# Mutating a minibinder against an EthD domain-containing protein

The target is a bacterial EthD domain-containing protein.

Target sequence: MIKTVTLLAKRDDWTREEFLKYWREVHGPLAIDVKNILRYVQSECLDNIVRQDIVEMDIAIDGVAEVWYESEEAMREARVSPEGQRLLADGAKFIGRARTVVVREDEFIALRIP

Starting binder sequence: SRAMTLAEQDALVEAMLAEFGDRKGEPNFEENVRAFAERRVRELGLDPNYPATARQIRALVTVIVAPDLLPLV

All structures here are computed, and every binding outcome is a prediction drawn from them rather than a measurement.

## Design 1: D68W and V73M

The starting binder is the first incumbent. Its loop residue Asp68 makes a backbone hydrogen bond to target Arg79, while the terminal Val73 touches Thr6 and Leu8 and bonds to Tyr40.

In this variant, the predicted association with the target is stronger, and it becomes the incumbent. The old contacts persist. Trp68 adds Arg76 and Val80, while Met73 reaches Ile95 and Ala98 and gains a backbone hydrogen bond to Trp23. Extra nonpolar burial may help, though neither mutation is isolated.

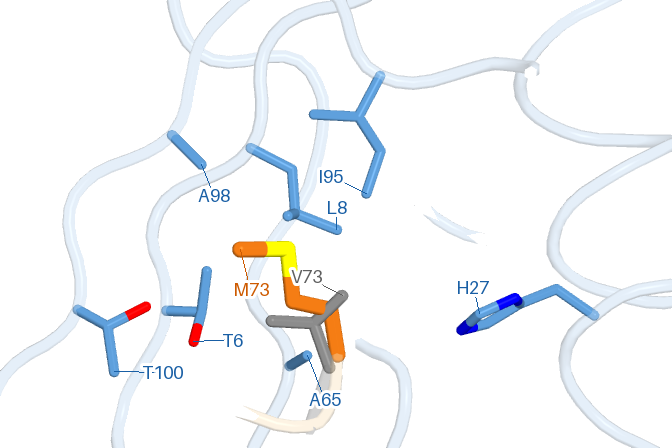
V73M near target Thr6, Leu8, Ile95 and Ala98, with the old side chain gray, the new one orange and target residues blue. Dashes in these pictures mark polar contacts in a single prediction; only those that persist from model to model count as bonds in the text.

## Design 2: V13A and I64L

Binder Val13, in helix 1, rests against target Ala89. Ile64, in helix 3, only grazes Gln85.

Carrying both mutations, the design is probably a far weaker binder than the incumbent. It has no reliable modeled placement. Alanine may leave a gap over Ala89, but either change could be responsible.

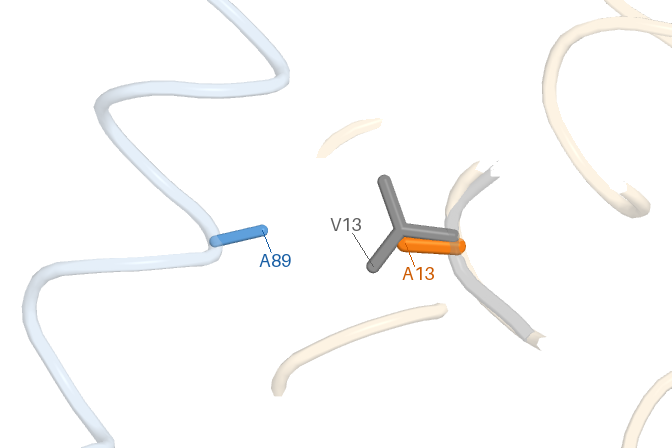
V13A, overlaid on the incumbent's pose, beside target Ala89.

## Design 3: L70W

Binder loop residue Leu70 lies against target Leu88 and makes a backbone hydrogen bond to Arg79.

Predicted engagement of the target wanes. Trp70 keeps the bond but loses Leu88, and binder Met73 loses its bond to Trp23. Despite new contacts from binder Ile64 and Leu72, the bulky ring seems to fit less well than leucine.

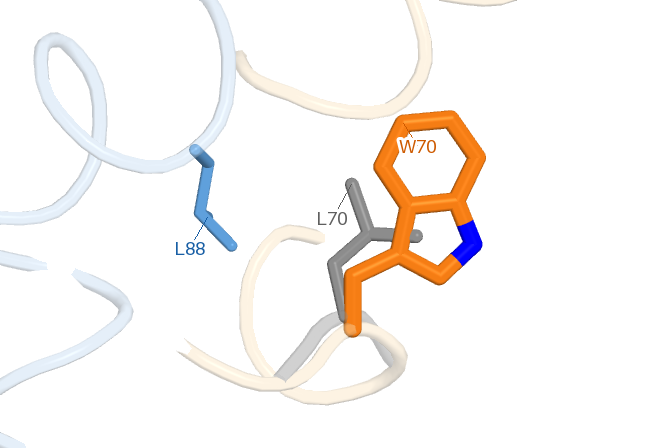
L70W beside target Leu88.

## Design 4: L17H and V63I

Binder Leu17, in helix 1, touches target Gln85 and Arg86. Val63, in helix 3, nestles against Gln85, Leu88 and Ala89, with a backbone hydrogen bond to Gln85.

Grafting the pair onto the incumbent greatly loosens its predicted grip. The modeled arrangement is too uncertain to interpret. Added polarity at 17 or crowding at 63 could be the cause.

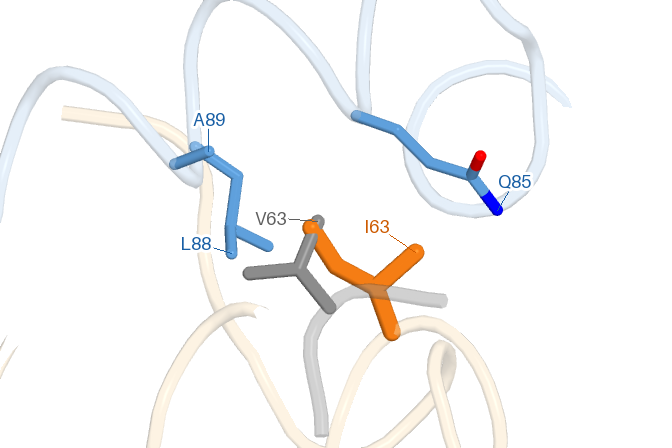
V63I among target Gln85, Leu88 and Ala89.

## Design 5: Q9R and L17F

In binder helix 1, Gln9 leans on target Lys93, and Leu17 on Gln85 and Arg86.

With these mutations, the design likely ranks below the incumbent as a binder. Arg9 leaves Lys93 and hydrogen-bonds to the Ala89 backbone. Phe17 adds Ala89, but binder Val13 and Glu14 lose their packing against Ala89 and Arg86, respectively. Charge repulsion from Lys93 or the larger ring may shift the helix.

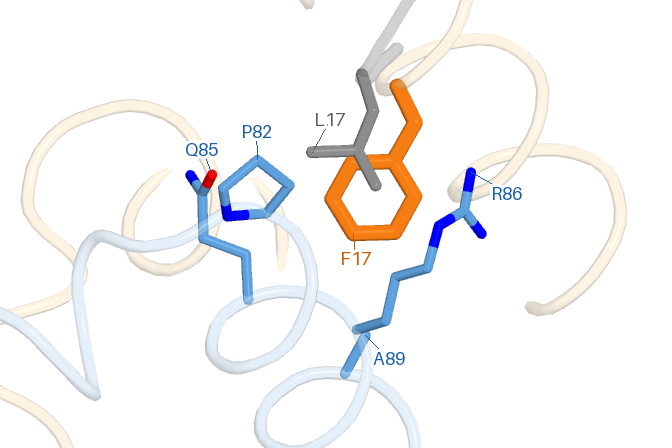
L17F near target Pro82, Gln85, Arg86 and Ala89.

## Design 6: L17I and M73K

Binder Leu17 meets target Gln85 and Arg86. Met73 sits among Thr6, Leu8, Ile95 and Ala98, with backbone hydrogen bonds to Trp23 and Tyr40.

Once both are in the sequence, affinity is expected to be much lower. No dependable binding mode emerges. A lysine charge would plausibly be costly in that largely nonpolar pocket, although the branched Ile17 may contribute.

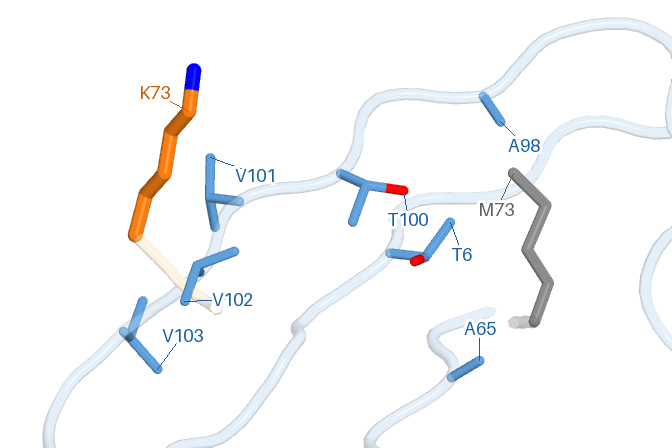
M73K, overlaid on the incumbent's pose, near target Thr6, Ala65, Ala98 and Thr100.

## Design 7: L6F and W68E

Binder Leu6, in helix 1, touches target Lys93. Trp68 covers Arg76 and Val80 and bonds to Arg79 through the backbone.

In this variant, the predicted association is far stronger, making it the new incumbent. Phe6 keeps Lys93 and reaches the aromatic Trp14 and Tyr22. Glu68 retains only the backbone bond. Aromatic packing probably helps, and an acid may suit the nearby arginines, though no salt bridge appears and the two effects cannot be separated.

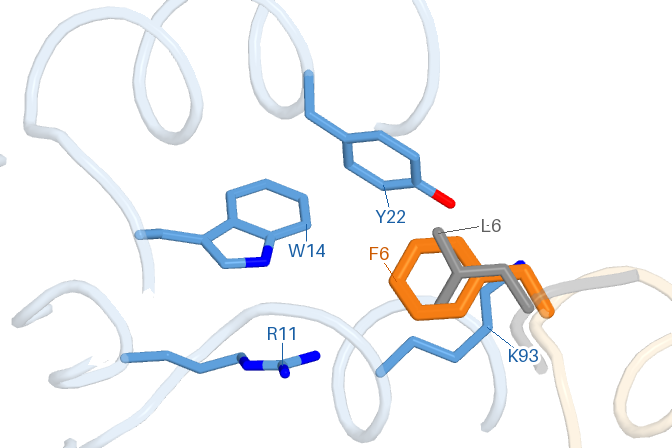
L6F near target Arg11, Trp14, Tyr22 and Lys93.

## Design 8: V63L and I64S

Binder Val63 fits against target Gln85, Leu88 and Ala89, while its neighbor Ile64 brushes Gln85.

Carrying these mutations, the design is probably a much weaker binder. Its position on the target is unresolved. As in Design 4, enlarging Val63 accompanies a steep drop, suggesting limited room, but serine could also destabilize helix 3.

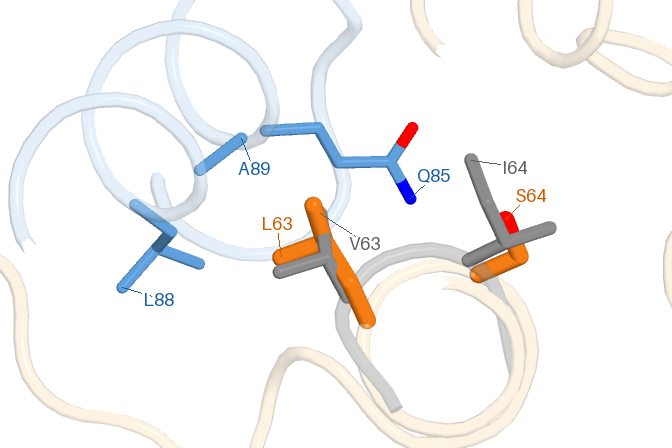
V63L and I64S near target Gln85, Leu88 and Ala89.

## Design 9: F6D and Q9M

Binder Phe6 contacts target Trp14, Tyr22 and Lys93, and Gln9 also touches Lys93.

Modeled engagement of the target weakens. Both new residues still meet Lys93, but Asp6 misses Trp14 and Tyr22. Losing the aromatic packing is the likeliest explanation, although Met9 is not tested alone.

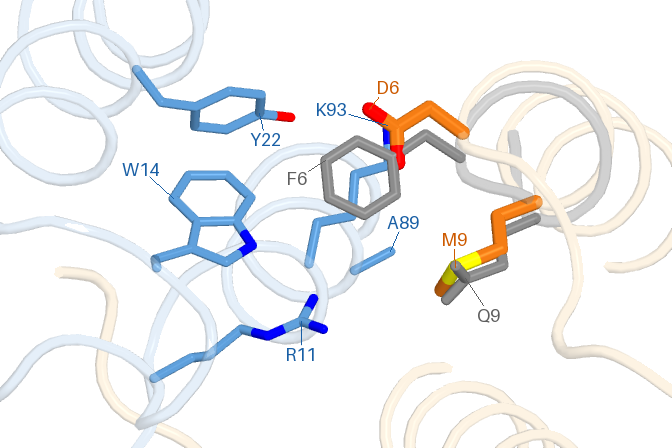
F6D and Q9M near target Trp14, Tyr22, Ala89 and Lys93.

## Design 10: E68K

Binder Glu68 makes a backbone hydrogen bond to target Arg79.

Introducing lysine sharply loosens the predicted grip, and the complex cannot be modeled with confidence. Aspartate, tryptophan and glutamate are all accommodated here, so the likely trouble is positive charge near target Arg76 and Arg79.

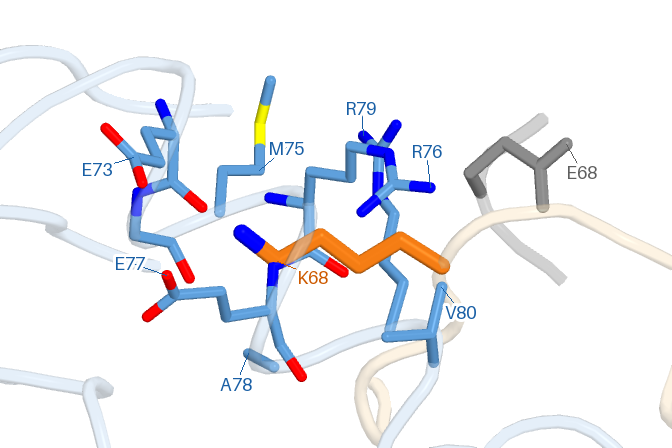
E68K, overlaid on the incumbent's pose, near target Arg76, Arg79 and Val80.

## Design 11: P71F

Binder loop residue Pro71 touches Thr100 on a target strand.

With P71F, the design likely ranks alongside the incumbent as a binder, so Pro71 stays. Phe71 adds Thr4 and Val102, and binder Pro67 and Leu72 now touch Arg79. The contacts do not explain why this brings no clear gain.

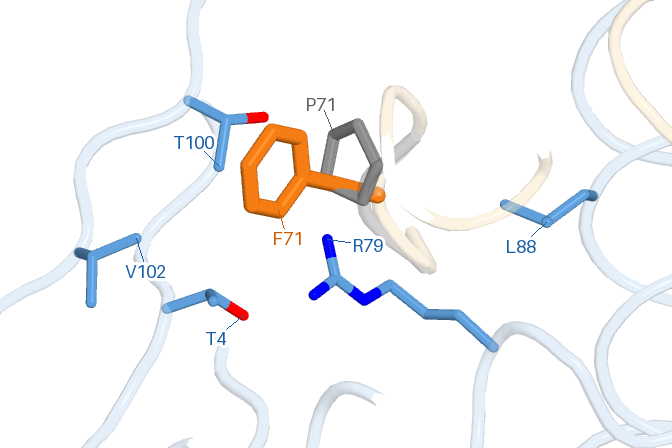
P71F near target Thr4, Thr100 and Val102.

## Design 12: V13F

Binder Val13 lies against Ala89 on a target helix.

Once V13F is in the sequence, predicted affinity is higher, and this design becomes the incumbent. Phe13 spans Gln85, Arg86 and Ala89, while binder Phe6 gains Phe94. The ring probably covers helix surface that valine cannot reach, consistent with the drop when alanine appears here in Design 2.

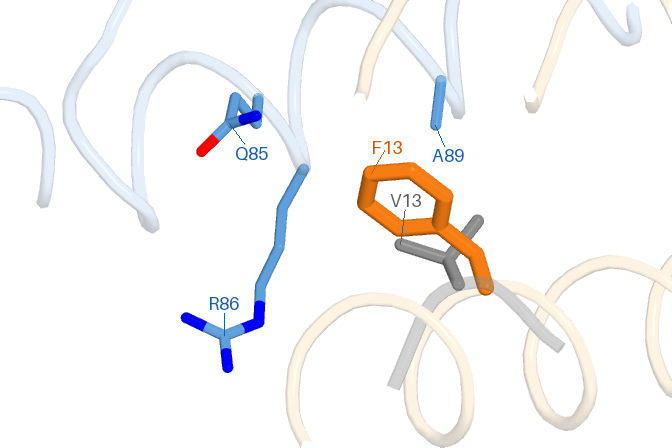
V13F beside target Gln85, Arg86 and Ala89.

## Design 13: D10G and I64V

Binder Asp10, in helix 1, forms a salt bridge with target Lys93 but also sits near the like-charged Asp90. Ile64 skims Gln85.

In this variant, the predicted association is weaker. Gly10 hardly reaches Lys93, and Val64 remains marginal. Losing the salt bridge, along with glycine's poor helix propensity, may outweigh any relief from Asp90, though Val64 could share the blame.

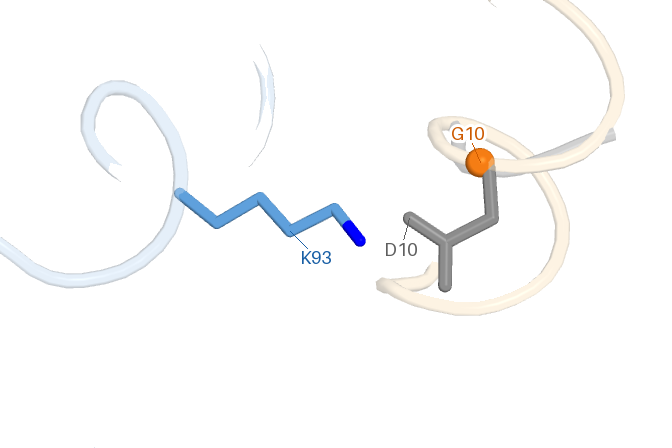
D10G beside target Lys93.

## Design 14: F6W

Binder Phe6 now sits among target Trp14, Tyr22, Lys93 and Phe94.

Carrying F6W, the design is probably a far weaker binder. Trp6 loses Phe94 but keeps the rest, a small difference that does not fully explain the drop. The site may suit the size and shape of phenylalanine specifically.

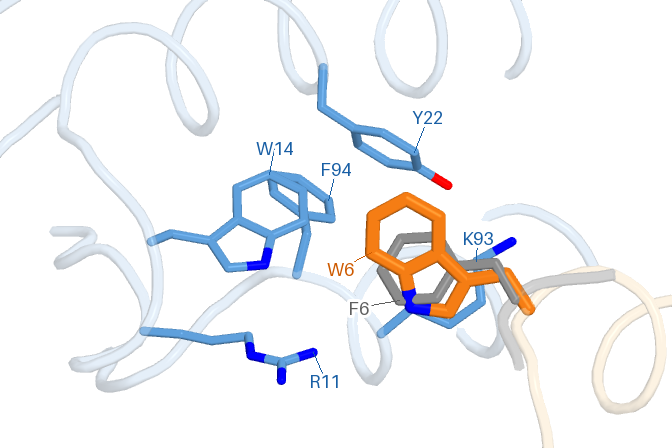
F6W among target Trp14, Tyr22, Lys93 and Phe94.

## Design 15: P67W

Binder Pro67, in the loop after helix 3, touches target Val80 and Gln85.

Predicted engagement falls steeply, leaving no trustworthy docked structure. Proline restricts the backbone, so replacing it may unsettle the loop that leads to the terminal contacts. Tryptophan may also be too large.

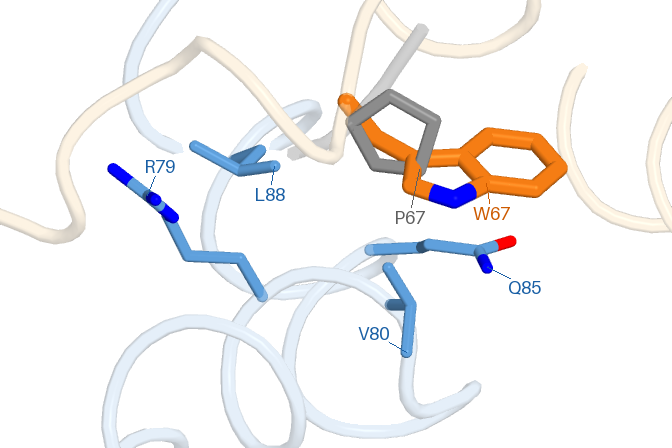
P67W near target Arg79, Val80, Gln85 and Leu88.

## Design 16: P67M and M73F

Binder Pro67 rests on target Val80 and Gln85, and Met73 occupies the pocket of Thr6, Leu8, Ile95 and Ala98.

Grafting these onto the incumbent greatly loosens its modeled grip. Both positions keep their partners, and Met67 adds Arg79. However, binder Val63 loses its bond to Gln85, and Phe6 loses Phe94. Design 15 points toward the missing proline as the cause, without clearing Phe73.

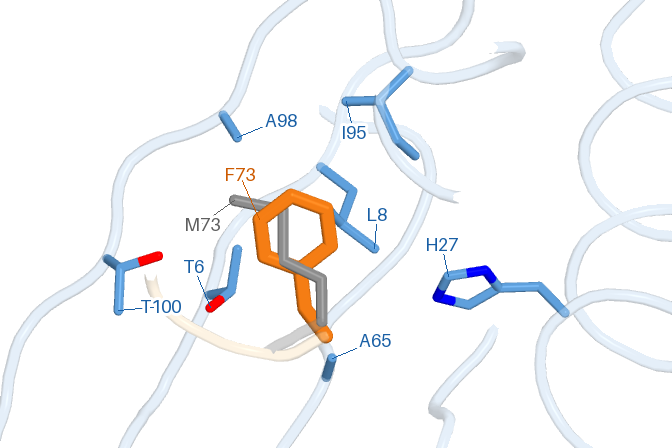
M73F near target Thr6, Leu8, Ile95 and Ala98.

## Design 17: L17F and L60E

Binder Leu17 contacts target Gln85 and Arg86, while Leu60, in helix 3, lies against Ala89.

With this pair, the design likely ranks far below the incumbent as a binder. Phe17 trades Arg86 for Pro82, and Glu60 scarcely meets Ala89. Binder Glu68 gains Arg76, but Phe6 loses Phe94 and Gln9 loses Lys93. A carboxylate probably suits Ala89 poorly, though Phe17 also accompanies a decline in Design 5.

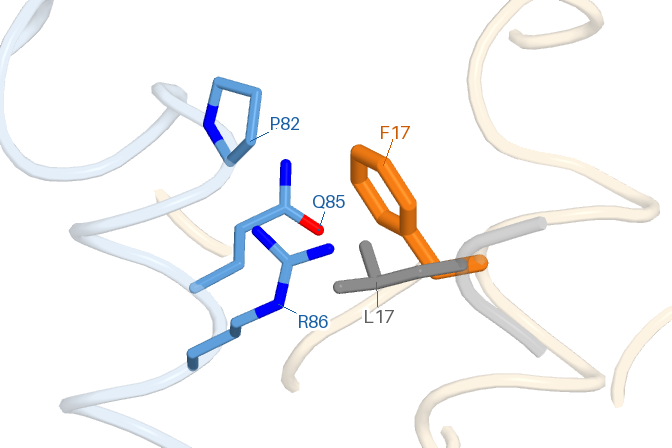
L17F near target Pro82, Gln85 and Arg86.

## The final design

Design 12 is the best overall, carrying L6F, V13F, D68E and V73M. Its interface is modeled with confidence, and it is predicted to bind far better than the start.

Final binder sequence: SRAMTFAEQDALFEAMLAEFGDRKGEPNFEENVRAFAERRVRELGLDPNYPATARQIRALVTVIVAPELLPLM

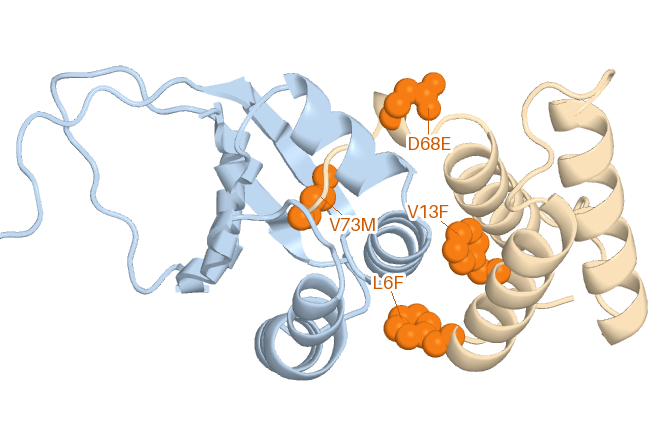
The final complex, with the target pale blue, the binder pale orange and side chains that differ from the start as orange spheres.

## What this target wants

Along binder helix 1, the predictions favor phenylalanine at 6, against target Trp14, Tyr22, Lys93 and Phe94, and at 13, across Gln85, Arg86 and Ala89. They favor retaining Gln9 and Leu17, along with Asp10 and Glu14, which form salt bridges to target Lys93 and Arg86.

In binder helix 3, nonpolar Leu60 and compact Val63 suit the surface around target Ala89. In the binder's tail, the predictions favor proline at 67, glutamate at 68, leucines at 70 and 72 near target Leu88, and methionine in the pocket at 73. Position 71 accepts proline or phenylalanine.

The clearest things to avoid are tryptophan at binder positions 6, 67 and 70 and lysine at 68, each predicted to weaken binding on its own. Paired mutations also argue, less firmly, against charge at 6, 60 or 73, shrinking 13, enlarging 63, and replacing Asp10 or Leu17.